# Side-chain choices in a minibinder for GreA

The target is transcription elongation factor GreA from Pseudomonadota.

Target sequence: MSKVPMTVVGADQLRKELELLKFDRRPKITEAIASARELGDLKENAEYHAAREDQGICEARIRDIEGKLSNAQIIDVTKLENTGRVIFGTTVTILNIDTDAEVTYRIVGDDEADIKQNLISVNSPIARGLIGKSEGDEVSITTPGGLTDYEIVKVQYL

Starting binder sequence: SDEDSLLYKFGKKFLAEETGLSEEDKESVLELLKAVAGDDDEGDTEEQIEKFAKGIVKQVVDNIRAQQ

Co-folded model of the target and the binder:
């Protein structure tokens, strides 16, 4: 099965979450289940049923993270020479030529994308238009509002 | 096309030198290289393109071997 790219930062964050789930969250849920069982009738025990629901959510997230890490090919851009070329994992500042607005994105894997943090998927239309281009290039990218022209102002390998 | 790019040609060259990788693994690395680095840019020198292909292929091959 083909693996998908993931940044070092994204992989480290998933590993930290996995550690927290396995070694802090899971034990606390197990203790909550045990404590709730000591209080009486399990069928009618709201604390027990809430703890069992938390357990299911926790275990599902653990499986999800393990699957993502197993399917990931980690790419470290800091081990590559920055020639100004936009590649997976780079931090790219683009200027909308029409509005003069600047935005900085990091191009990341699908499993770590989060537009609220300006982490765009390598498969997103914006990222696909930027990949392979370099600082100083002008690119035209199709967005929901139509075709938008950008200039690549800065590429950082962080 | 992807297979005509200089980046892709260098990727194939470096992968041909690798032993112990299946043809399926080599194809996966080439697909990853395209996704990661895209096509050649007009401003890139042949030397710059070769270095990118070598660097990315080396990282990916090292990762595959660490998992074997």
């Amino acid at each position: 099965m083909s693996k998908v790219p993931m940044t070092v930062v994204g992989a480290d964050q998933l590993r930290k979450e996995l550690e927290l789930l396995k070694f802090d969250r899971r034990p606390k849920i197990t203790e909550a289940i045990a404590s709730a069982r000591e209080l009486g009738d399990l069928k009618e025990n709201a604390e027990y049923h809430a703890a069992r629901e938390d357990q299911g959510i926790c275990e599902a997230r653990i499986r999800d993270i393990e699957g993502k890490l197993s399917n990931a090919q980690i790419i470290d851009v800091t081990k590559l020479e920055n020639t100004g070329r936009v590649i997976f994992g780079t931090t790219v500042t683009i200027l909308n030529i029409d509005t003069d607005a600047e935005v900085t994105y990091r191009i990341v894997g699908d499993d770590e994308a989060d537009i609220k943090q300006n982490l765009i998927s390598v498969n997103s239309p914006i990222a696909r238009g930027l990949i392979g281009k370099s600082e100083g290039d002008e690119v035209s990218i199709t967005t929901p509002g139509g075709l938008t022209d950008y200039e690549i102002v800065k590429v950082q390998y962080l | 096309s992807d297979e005509d790019s200089l980046l892709y040609k260098f990727g194939k060259k470096f992968l041909a030198e690798e032993t112990g990788l299946s043809e399926e693994d080599k194809e996966s690395v080439l697909e990853l290289l395209k996704a990661v680095a895209g096509d050649d840019d007009e401003g890139d020198t042949e030397e710059q393109i070769e270095k990118f292909a070598k660097g990315i292929v080396k990282q990916v091959v090292d990762n595959i071997r660490a998992q074997q």

Every structure and binding outcome here is a computed prediction, and none has been measured.

## The binder's loop and surrounding helices

Round 1 changes the binder's Asp44 to Tyr in the loop before helix 3, along with Gln48 to Thr and Lys51 to Ser in that helix. The combination is expected to leave affinity about the same. Salt bridges from Asp44 to GreA's Arg85 and from Lys51 to GreA's Glu81 disappear. In exchange, the tyrosine lies against Arg85 and hydrogen-bonds to the target's Ser134 and the backbone of Gly132 and Lys133, while Thr48 still meets GreA's Thr83. Gains and losses may cancel, and the starting design stays.

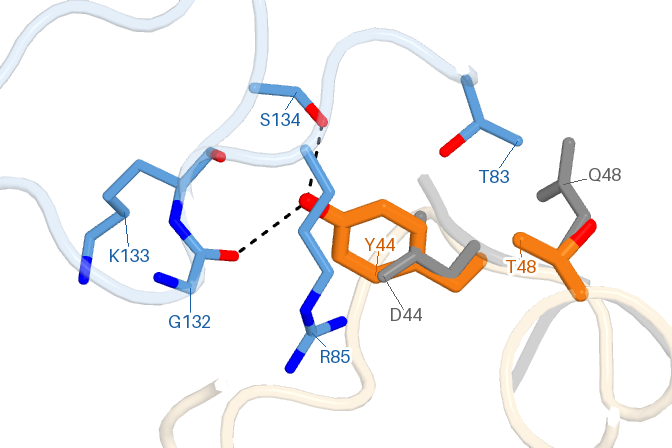
Asp44 to Tyr and Gln48 to Thr, with old side chains in gray, new ones in orange, and GreA's Thr83, Arg85, Gly132, Lys133 and Ser134 in blue. The close-ups each come from a single predicted structure, whose polar contacts are dashed; some don't hold up in repeat predictions, and the text doesn't count them.

In round 2, Leu7 to Thr in helix 1 is predicted to be tolerated. Leucine only grazes GreA's Arg85, whereas threonine's hydroxyl can hydrogen-bond to it. Elsewhere, the binder's Gln48 loses contact with the target's Thr83. With no net benefit, leucine remains.

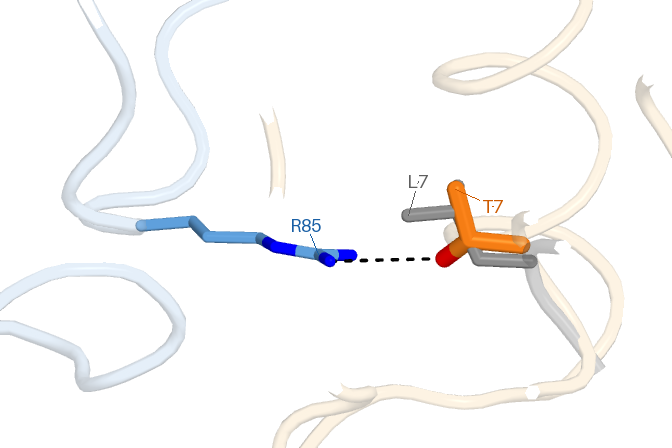
Leu7 to Thr beside GreA's Arg85.

Round 3 tries Phe14 to Tyr, also in helix 1, with no expected change in affinity. Neither ring makes lasting contact with GreA, so the added hydroxyl has no evident partner there. The substitution is not kept.

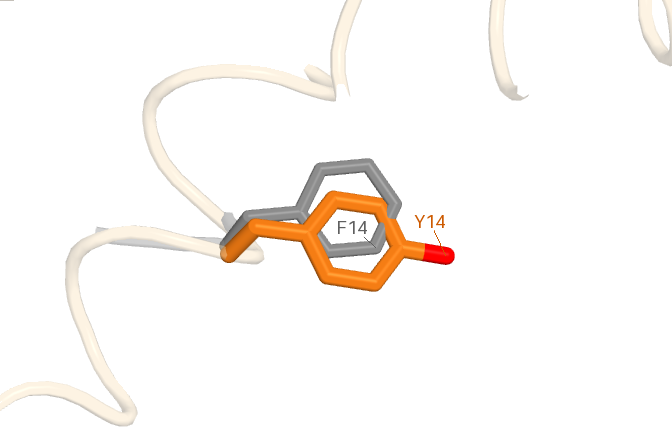
Phe14 to Tyr, with no GreA residue near enough to draw.

Lys34 to Tyr in helix 2, round 4, is predicted to be neutral and is also left behind. The lysine's faint contact with GreA's Arg128 vanishes, which suggests that it contributes little.

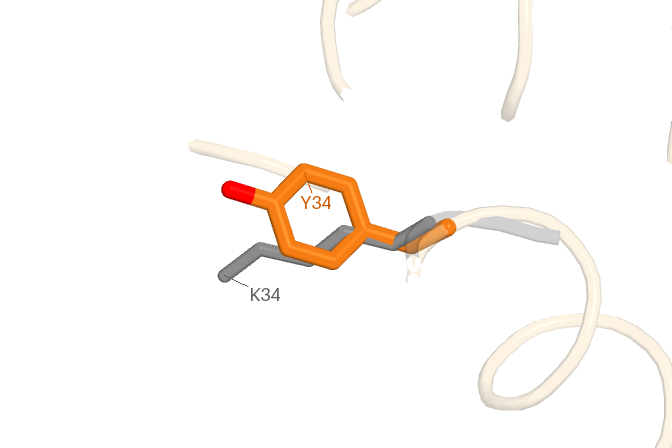
Lys34 to Tyr, with no target residue within drawing range.

## Helices 2 and 3 against GreA's strands and loops

Round 5 pairs Leu32 to Ile with Ala35 to Ile in helix 2, and together they are expected to enhance affinity. Position 32 stays against GreA's Gln73 but trades the target's Pro5 for Val4. At position 35, alanine offers only a backbone hydrogen bond to GreA's Arg128. Isoleucine keeps that bond and also reaches the target's Pro5 and Val122. Covering more nonpolar surface is a plausible reason for the gain, though neither substitution is tested alone. Both enter the best design so far.

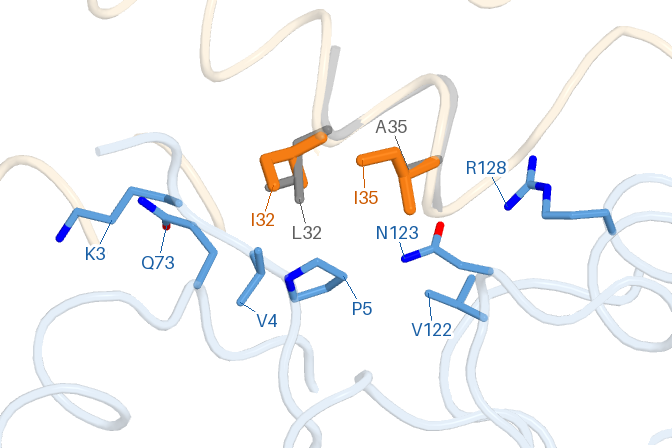
Leu32 to Ile and Ala35 to Ile among GreA residues including Val4, Pro5, Gln73, Val122 and Arg128.

Round 6, Phe52 to Leu in helix 3, is predicted to be advantageous. The ring touches GreA's Thr83, Arg85, Ile87 and Tyr157, while leucine retains only Arg85 and Ile87. The binder's loop also adjusts. Asp40 takes over Asp39's backbone hydrogen bond to Arg85, settles against the target's Gly132 and forms a salt bridge with its Lys133. The binder's Asp41 no longer sits near the like charge of GreA's Asp137. The smaller side chain may let the loop fit more comfortably, and Leu52 is carried forward.

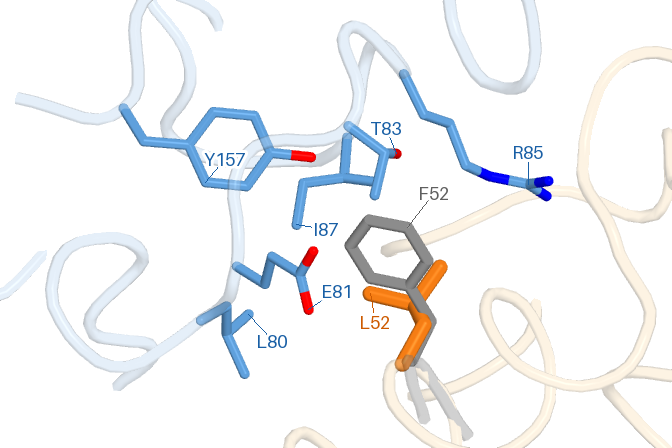
Phe52 to Leu, surrounded by GreA's Leu80, Glu81, Thr83, Arg85, Ile87 and Tyr157.

## The acidic loop and its flanking helices

Round 7 changes the loop's Asp40 to Thr, and predicted affinity holds steady. Threonine preserves the backbone hydrogen bond to GreA's Arg85 and the contact with Gly132, but has no charge to pair with the target's Lys133. That salt bridge appears dispensable, although Asp40 stays.

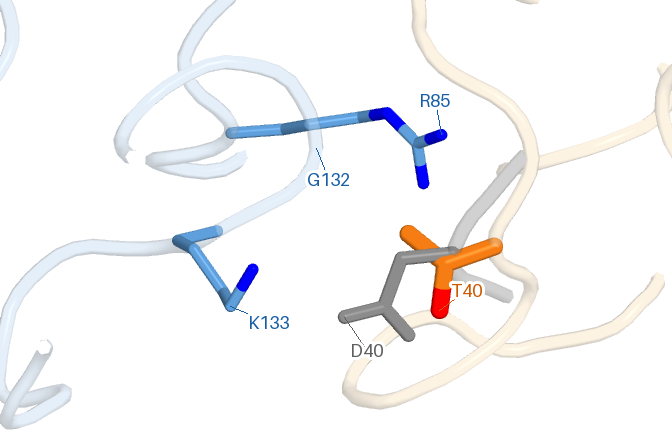
Asp40 to Thr near GreA's Arg85, Gly132 and Lys133.

Next door, round 8's Asp41 to Glu is predicted to be tolerated. Aspartate only brushes GreA's Arg85, while the longer glutamate reaches its Gly132 and forms a salt bridge with Lys133. The binder's Asp40 gives up those same contacts and returns its backbone bond to Asp39. One acid seems simply to stand in for another, and the change is not adopted.

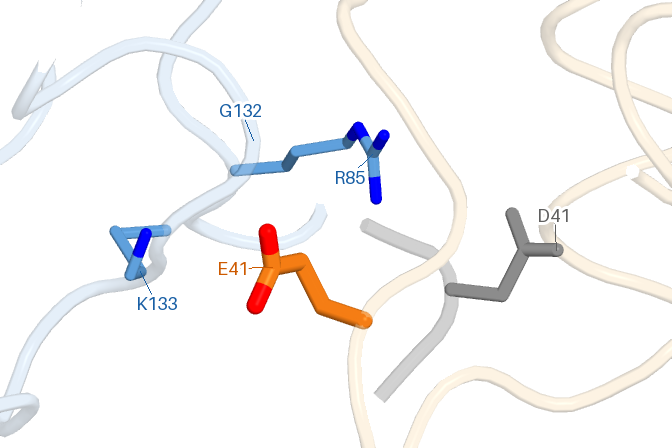
Asp41 to Glu with GreA's Arg85, Gly132 and Lys133.

Round 9 combines Glu31 to Ala in helix 2 with Gln48 to Glu in helix 3. Affinity is expected to stay much the same. Binder position 31 has no stable partner in either form, and position 48 rests against GreA's Thr83 whether it is an amide or a similarly sized acid. Neither change is kept.

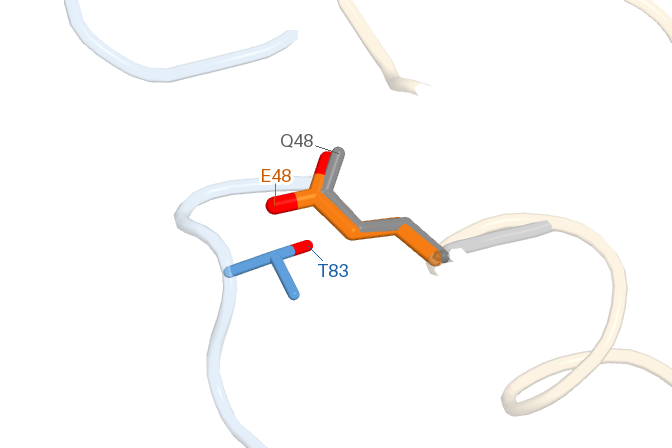
Gln48 to Glu beside GreA's Thr83.

Round 10 changes Glu31, Ile32 and Ile35 of helix 2 all to Arg, which is predicted to be severely damaging. The binder docks differently, and the isoleucines' contacts with GreA's Val4, Pro5, Gln73 and Val122 are gone. Arg32 instead forms salt bridges with the target's own Glu31 and Glu38, Arg35 also pairs with Glu38, and Arg31 finds no lasting partner. Long, charged side chains probably suit the original, largely nonpolar patch poorly. The set is dropped.

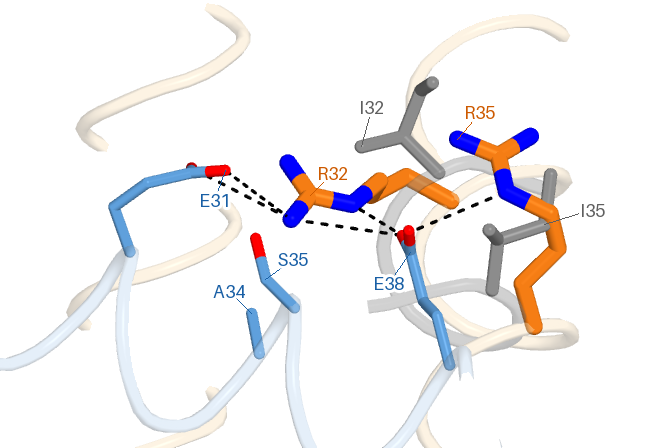
Ile32 to Arg and Ile35 to Arg near GreA's Glu31, Ala34, Ser35 and Glu38, with the old binder laid onto the new pose.

Round 11 brings Lys34 to Glu in helix 2, Asp44 to Phe in the loop and Asn63 to Gln in helix 3. This set is expected to enhance affinity. Phe44 lies against GreA's Arg85, Lys133 and Ser134, where the hydrocarbon portions of the basic side chains could support a ring. The salt bridge to Arg85 passes from binder position 44 to Asp41, while Asp40 largely lets go of the target.

Gln63 keeps asparagine's hydrogen bond to the backbone of GreA's Ile74 and adds close contact with Gln73 and Ile74. Glu34, like the lysine, only skims the target's Arg128. Added packing may explain the gain, but no single substitution can claim it. All three join the best design so far.

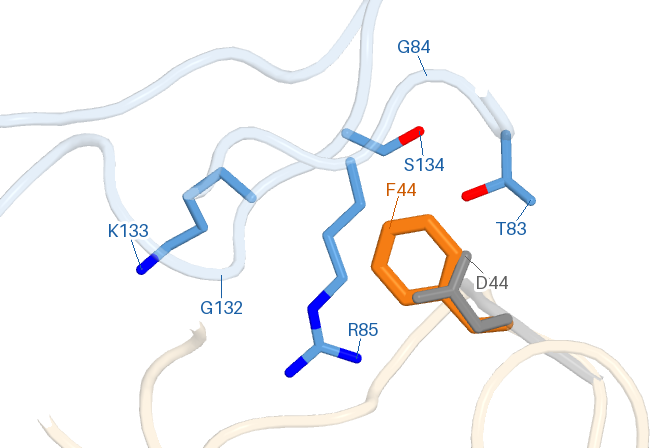
Asp44 to Phe alongside GreA's Thr83, Gly84, Arg85, Gly132, Lys133 and Ser134.

## Around GreA's N-terminus and Arg85

Round 12 tests the binder's Glu31 to Ala alone, and it is predicted to be neutral. Only a glancing contact with GreA's Ser2 is lost, consistent with a position at the edge of the interface. Glutamate stays.

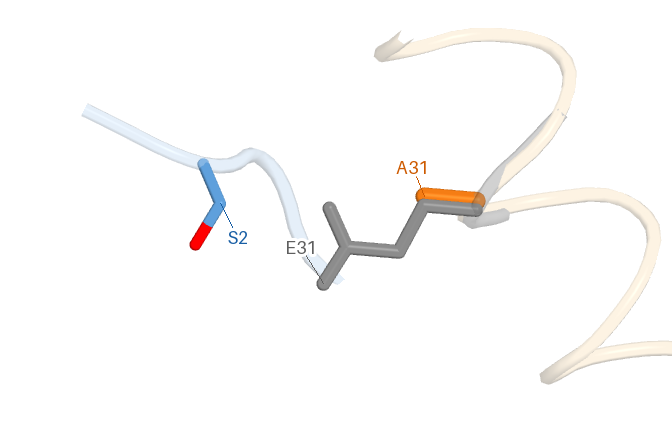
The binder's Glu31 to Ala beside GreA's Ser2.

In round 13, the binder's Glu31 goes to Asn and Asp41 to Glu, with little expected effect on affinity. Asn31 lightly brushes GreA's Ser2 and Lys3. Position 41 loses its salt bridge to the target's Arg85, but the binder's Asp40 regains its contacts with Arg85, Gly132 and Lys133, possibly compensating. Neither substitution is retained.

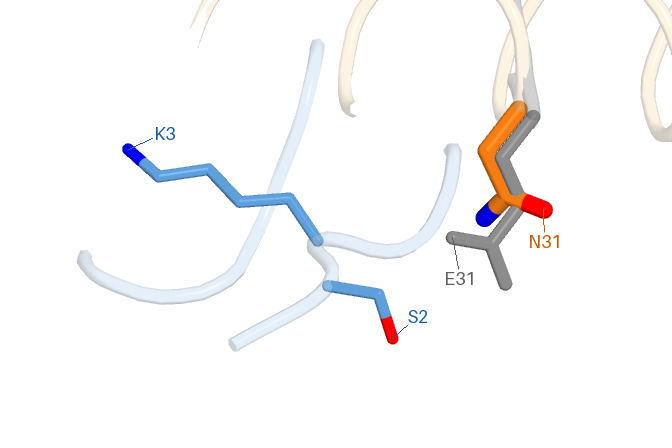
The binder's Glu31 to Asn near GreA's Ser2 and Lys3.

Asp40 to Glu, in round 14, is predicted to be tolerated. Where aspartate hardly reaches GreA, Glu40 makes a backbone hydrogen bond to its Arg85 and leans on Gly132. The binder's Asp41 loses its salt bridge at the same time, so the neighbors again appear to take turns. The best design so far is unchanged.

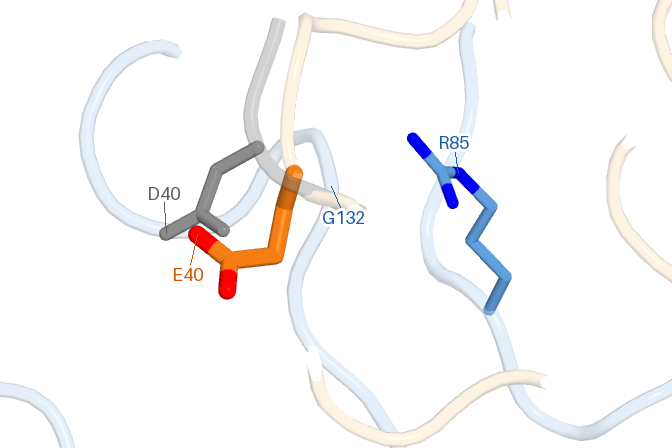
Asp40 to Glu next to GreA's Arg85 and Gly132.

## Across helix 2, the loop and helix 3

Round 15 combines Ile32 to Phe in helix 2 with Gln59 to Val and Gln67 to Glu in helix 3. The trio is expected to reduce affinity and is not kept. Phe32 leaves GreA's Val4 for Pro5 and Ile75 while still touching Gln73. It may crowd its neighbors, since Ile35 loses the target's Pro5 and Val122, and Val36 loses its contact with Ile75. Valine cannot make Gln59's hydrogen bond to the backbone of GreA's Asp76. Glu67 turns a hydrogen bond with the target's Lys3 into a salt bridge, apparently without offsetting the losses.

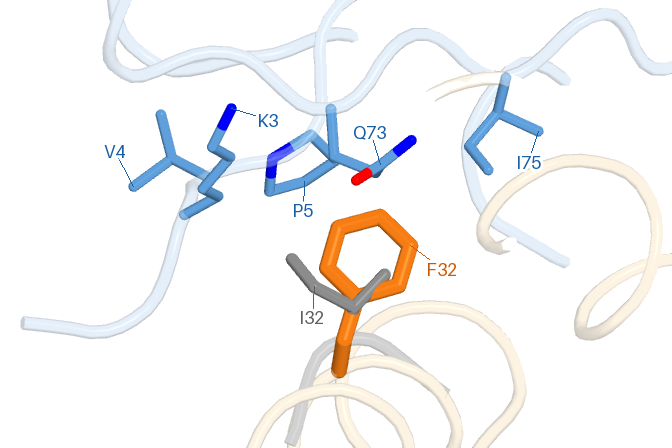
Ile32 to Phe among GreA's Lys3, Val4, Pro5, Gln73 and Ile75.

Round 16 revisits Asp41 to Glu alone, now with Phe44 in place, and no change in affinity is expected. As in round 13, the salt bridge to GreA's Arg85 goes, and the binder's Asp40 engages the target's Arg85, Gly132 and Lys133. The two arrangements seem about equivalent, and Asp41 remains.

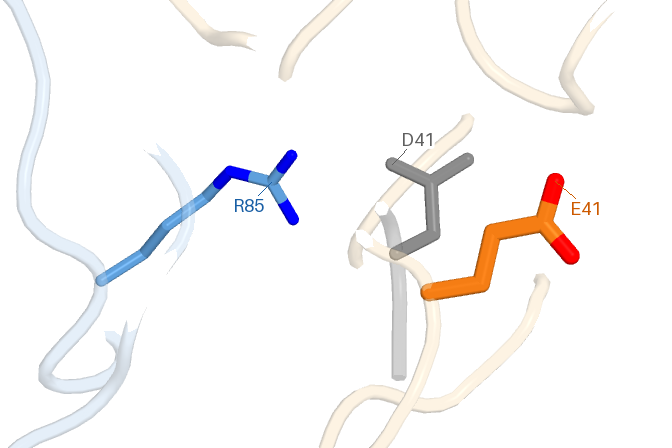
Asp41 to Glu beside GreA's Arg85.

Round 17 introduces Ile35 to Tyr in helix 2, with Gly55 to Phe and Gln67 to Tyr in helix 3. These are expected to reduce affinity sharply. Tyr35 keeps isoleucine's partners and adds contact with GreA's Met1 and a hydrogen bond to its Asn123. Phe55 presses against the target's Lys79 and Leu80, where glycine only grazes Leu80.

Meanwhile, position 67 loses its hydrogen bond to GreA's Lys3, and the binder's Val36, Lys51 and Gln59 lose contacts with the target's Ile75, Glu81 and Asp76, respectively. The bulky rings may keep the helices from seating well, though the blame cannot be assigned to any one. None is carried forward.

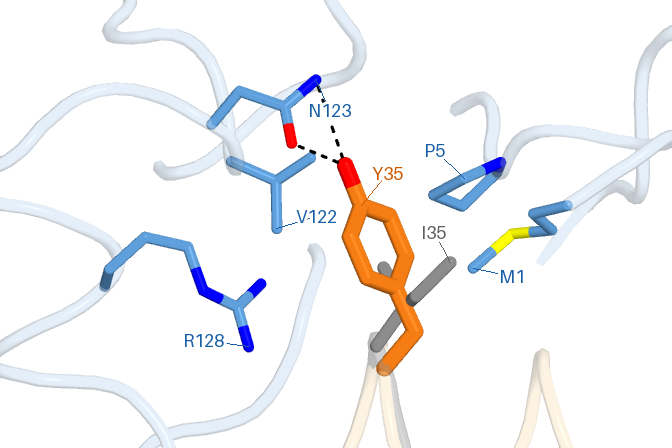
Ile35 to Tyr with GreA's Met1, Pro5, Val122, Asn123 and Arg128.

Round 18 changes Gln48 to Arg, Lys51 to His and Gln59 to Glu along helix 3, a set predicted to be damaging. Arg48 still meets GreA's Thr83, but His51 fails to preserve the salt bridge to its Glu81. Glu59 keeps glutamine's contacts with the target's Asp76 while placing a negative charge beside that acid. The binder's loop again switches from Asp41 to Asp40. Charge repulsion and the lost Glu81 bridge may both contribute, although round 1 loses that bridge at no net cost. These substitutions are set aside.

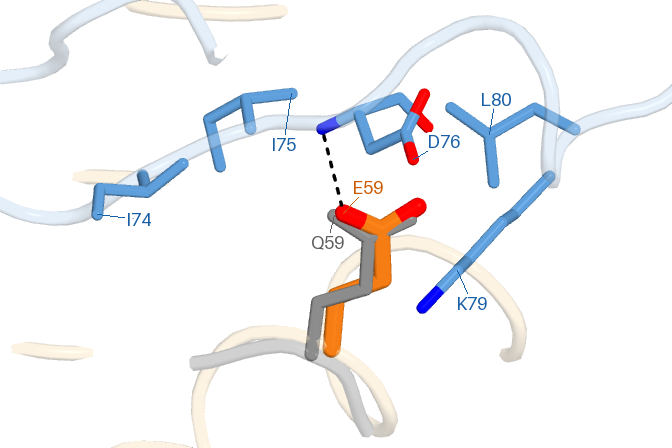
Gln59 to Glu near GreA's Ile74, Ile75, Asp76, Lys79 and Leu80.

## The whole interface

The best design overall comes from round 11. It carries Leu32 to Ile, Lys34 to Glu, Ala35 to Ile, Asp44 to Phe, Phe52 to Leu and Asn63 to Gln. It is predicted to bind far better than the starting design, and its interface is modelled with confidence.

Final binder sequence: SDEDSLLYKFGKKFLAEETGLSEEDKESVLEILEIVAGDDDEGFTEEQIEKLAKGIVKQVVDQIRAQQ

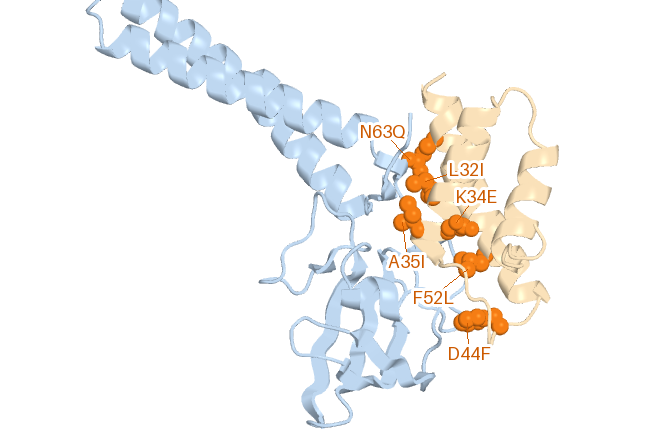
The final complex, with GreA in pale blue, the binder in pale orange and side chains that differ from the start as orange spheres.

On helix 2, the predictions favor medium-sized, branched hydrophobic side chains. Ile32 meets GreA's Val4 and Gln73, and Ile35 covers its Pro5 and Val122. The binder's Val36, never varied, touches the target's Pro5, Ile75 and Phe88, while backbone hydrogen bonds tie this helix to Arg85, Phe88 and Arg128.

Around GreA's Arg85, they favor leucine over phenylalanine at binder position 52, the only gain traced to a single substitution. A ring at position 44 fits, appearing in both a neutral and an improved combination. Binder positions 40 and 41 accept modest changes, and the single substitutions at 7, 14, 31 and 34 matter little.

Along the rest of helix 3, the favored design mostly uses polar side chains: Lys51 opposite GreA's Glu81, and glutamines at 59, 63 and 67 that hydrogen-bond to the target's Asp76 backbone, Ile74 backbone and Lys3. The predictions disfavor combinations that put arginines on helix 2's hydrophobic face, add rings at 32, 35 or 55, or replace Gln59. A new contact is best judged together with the contacts it displaces.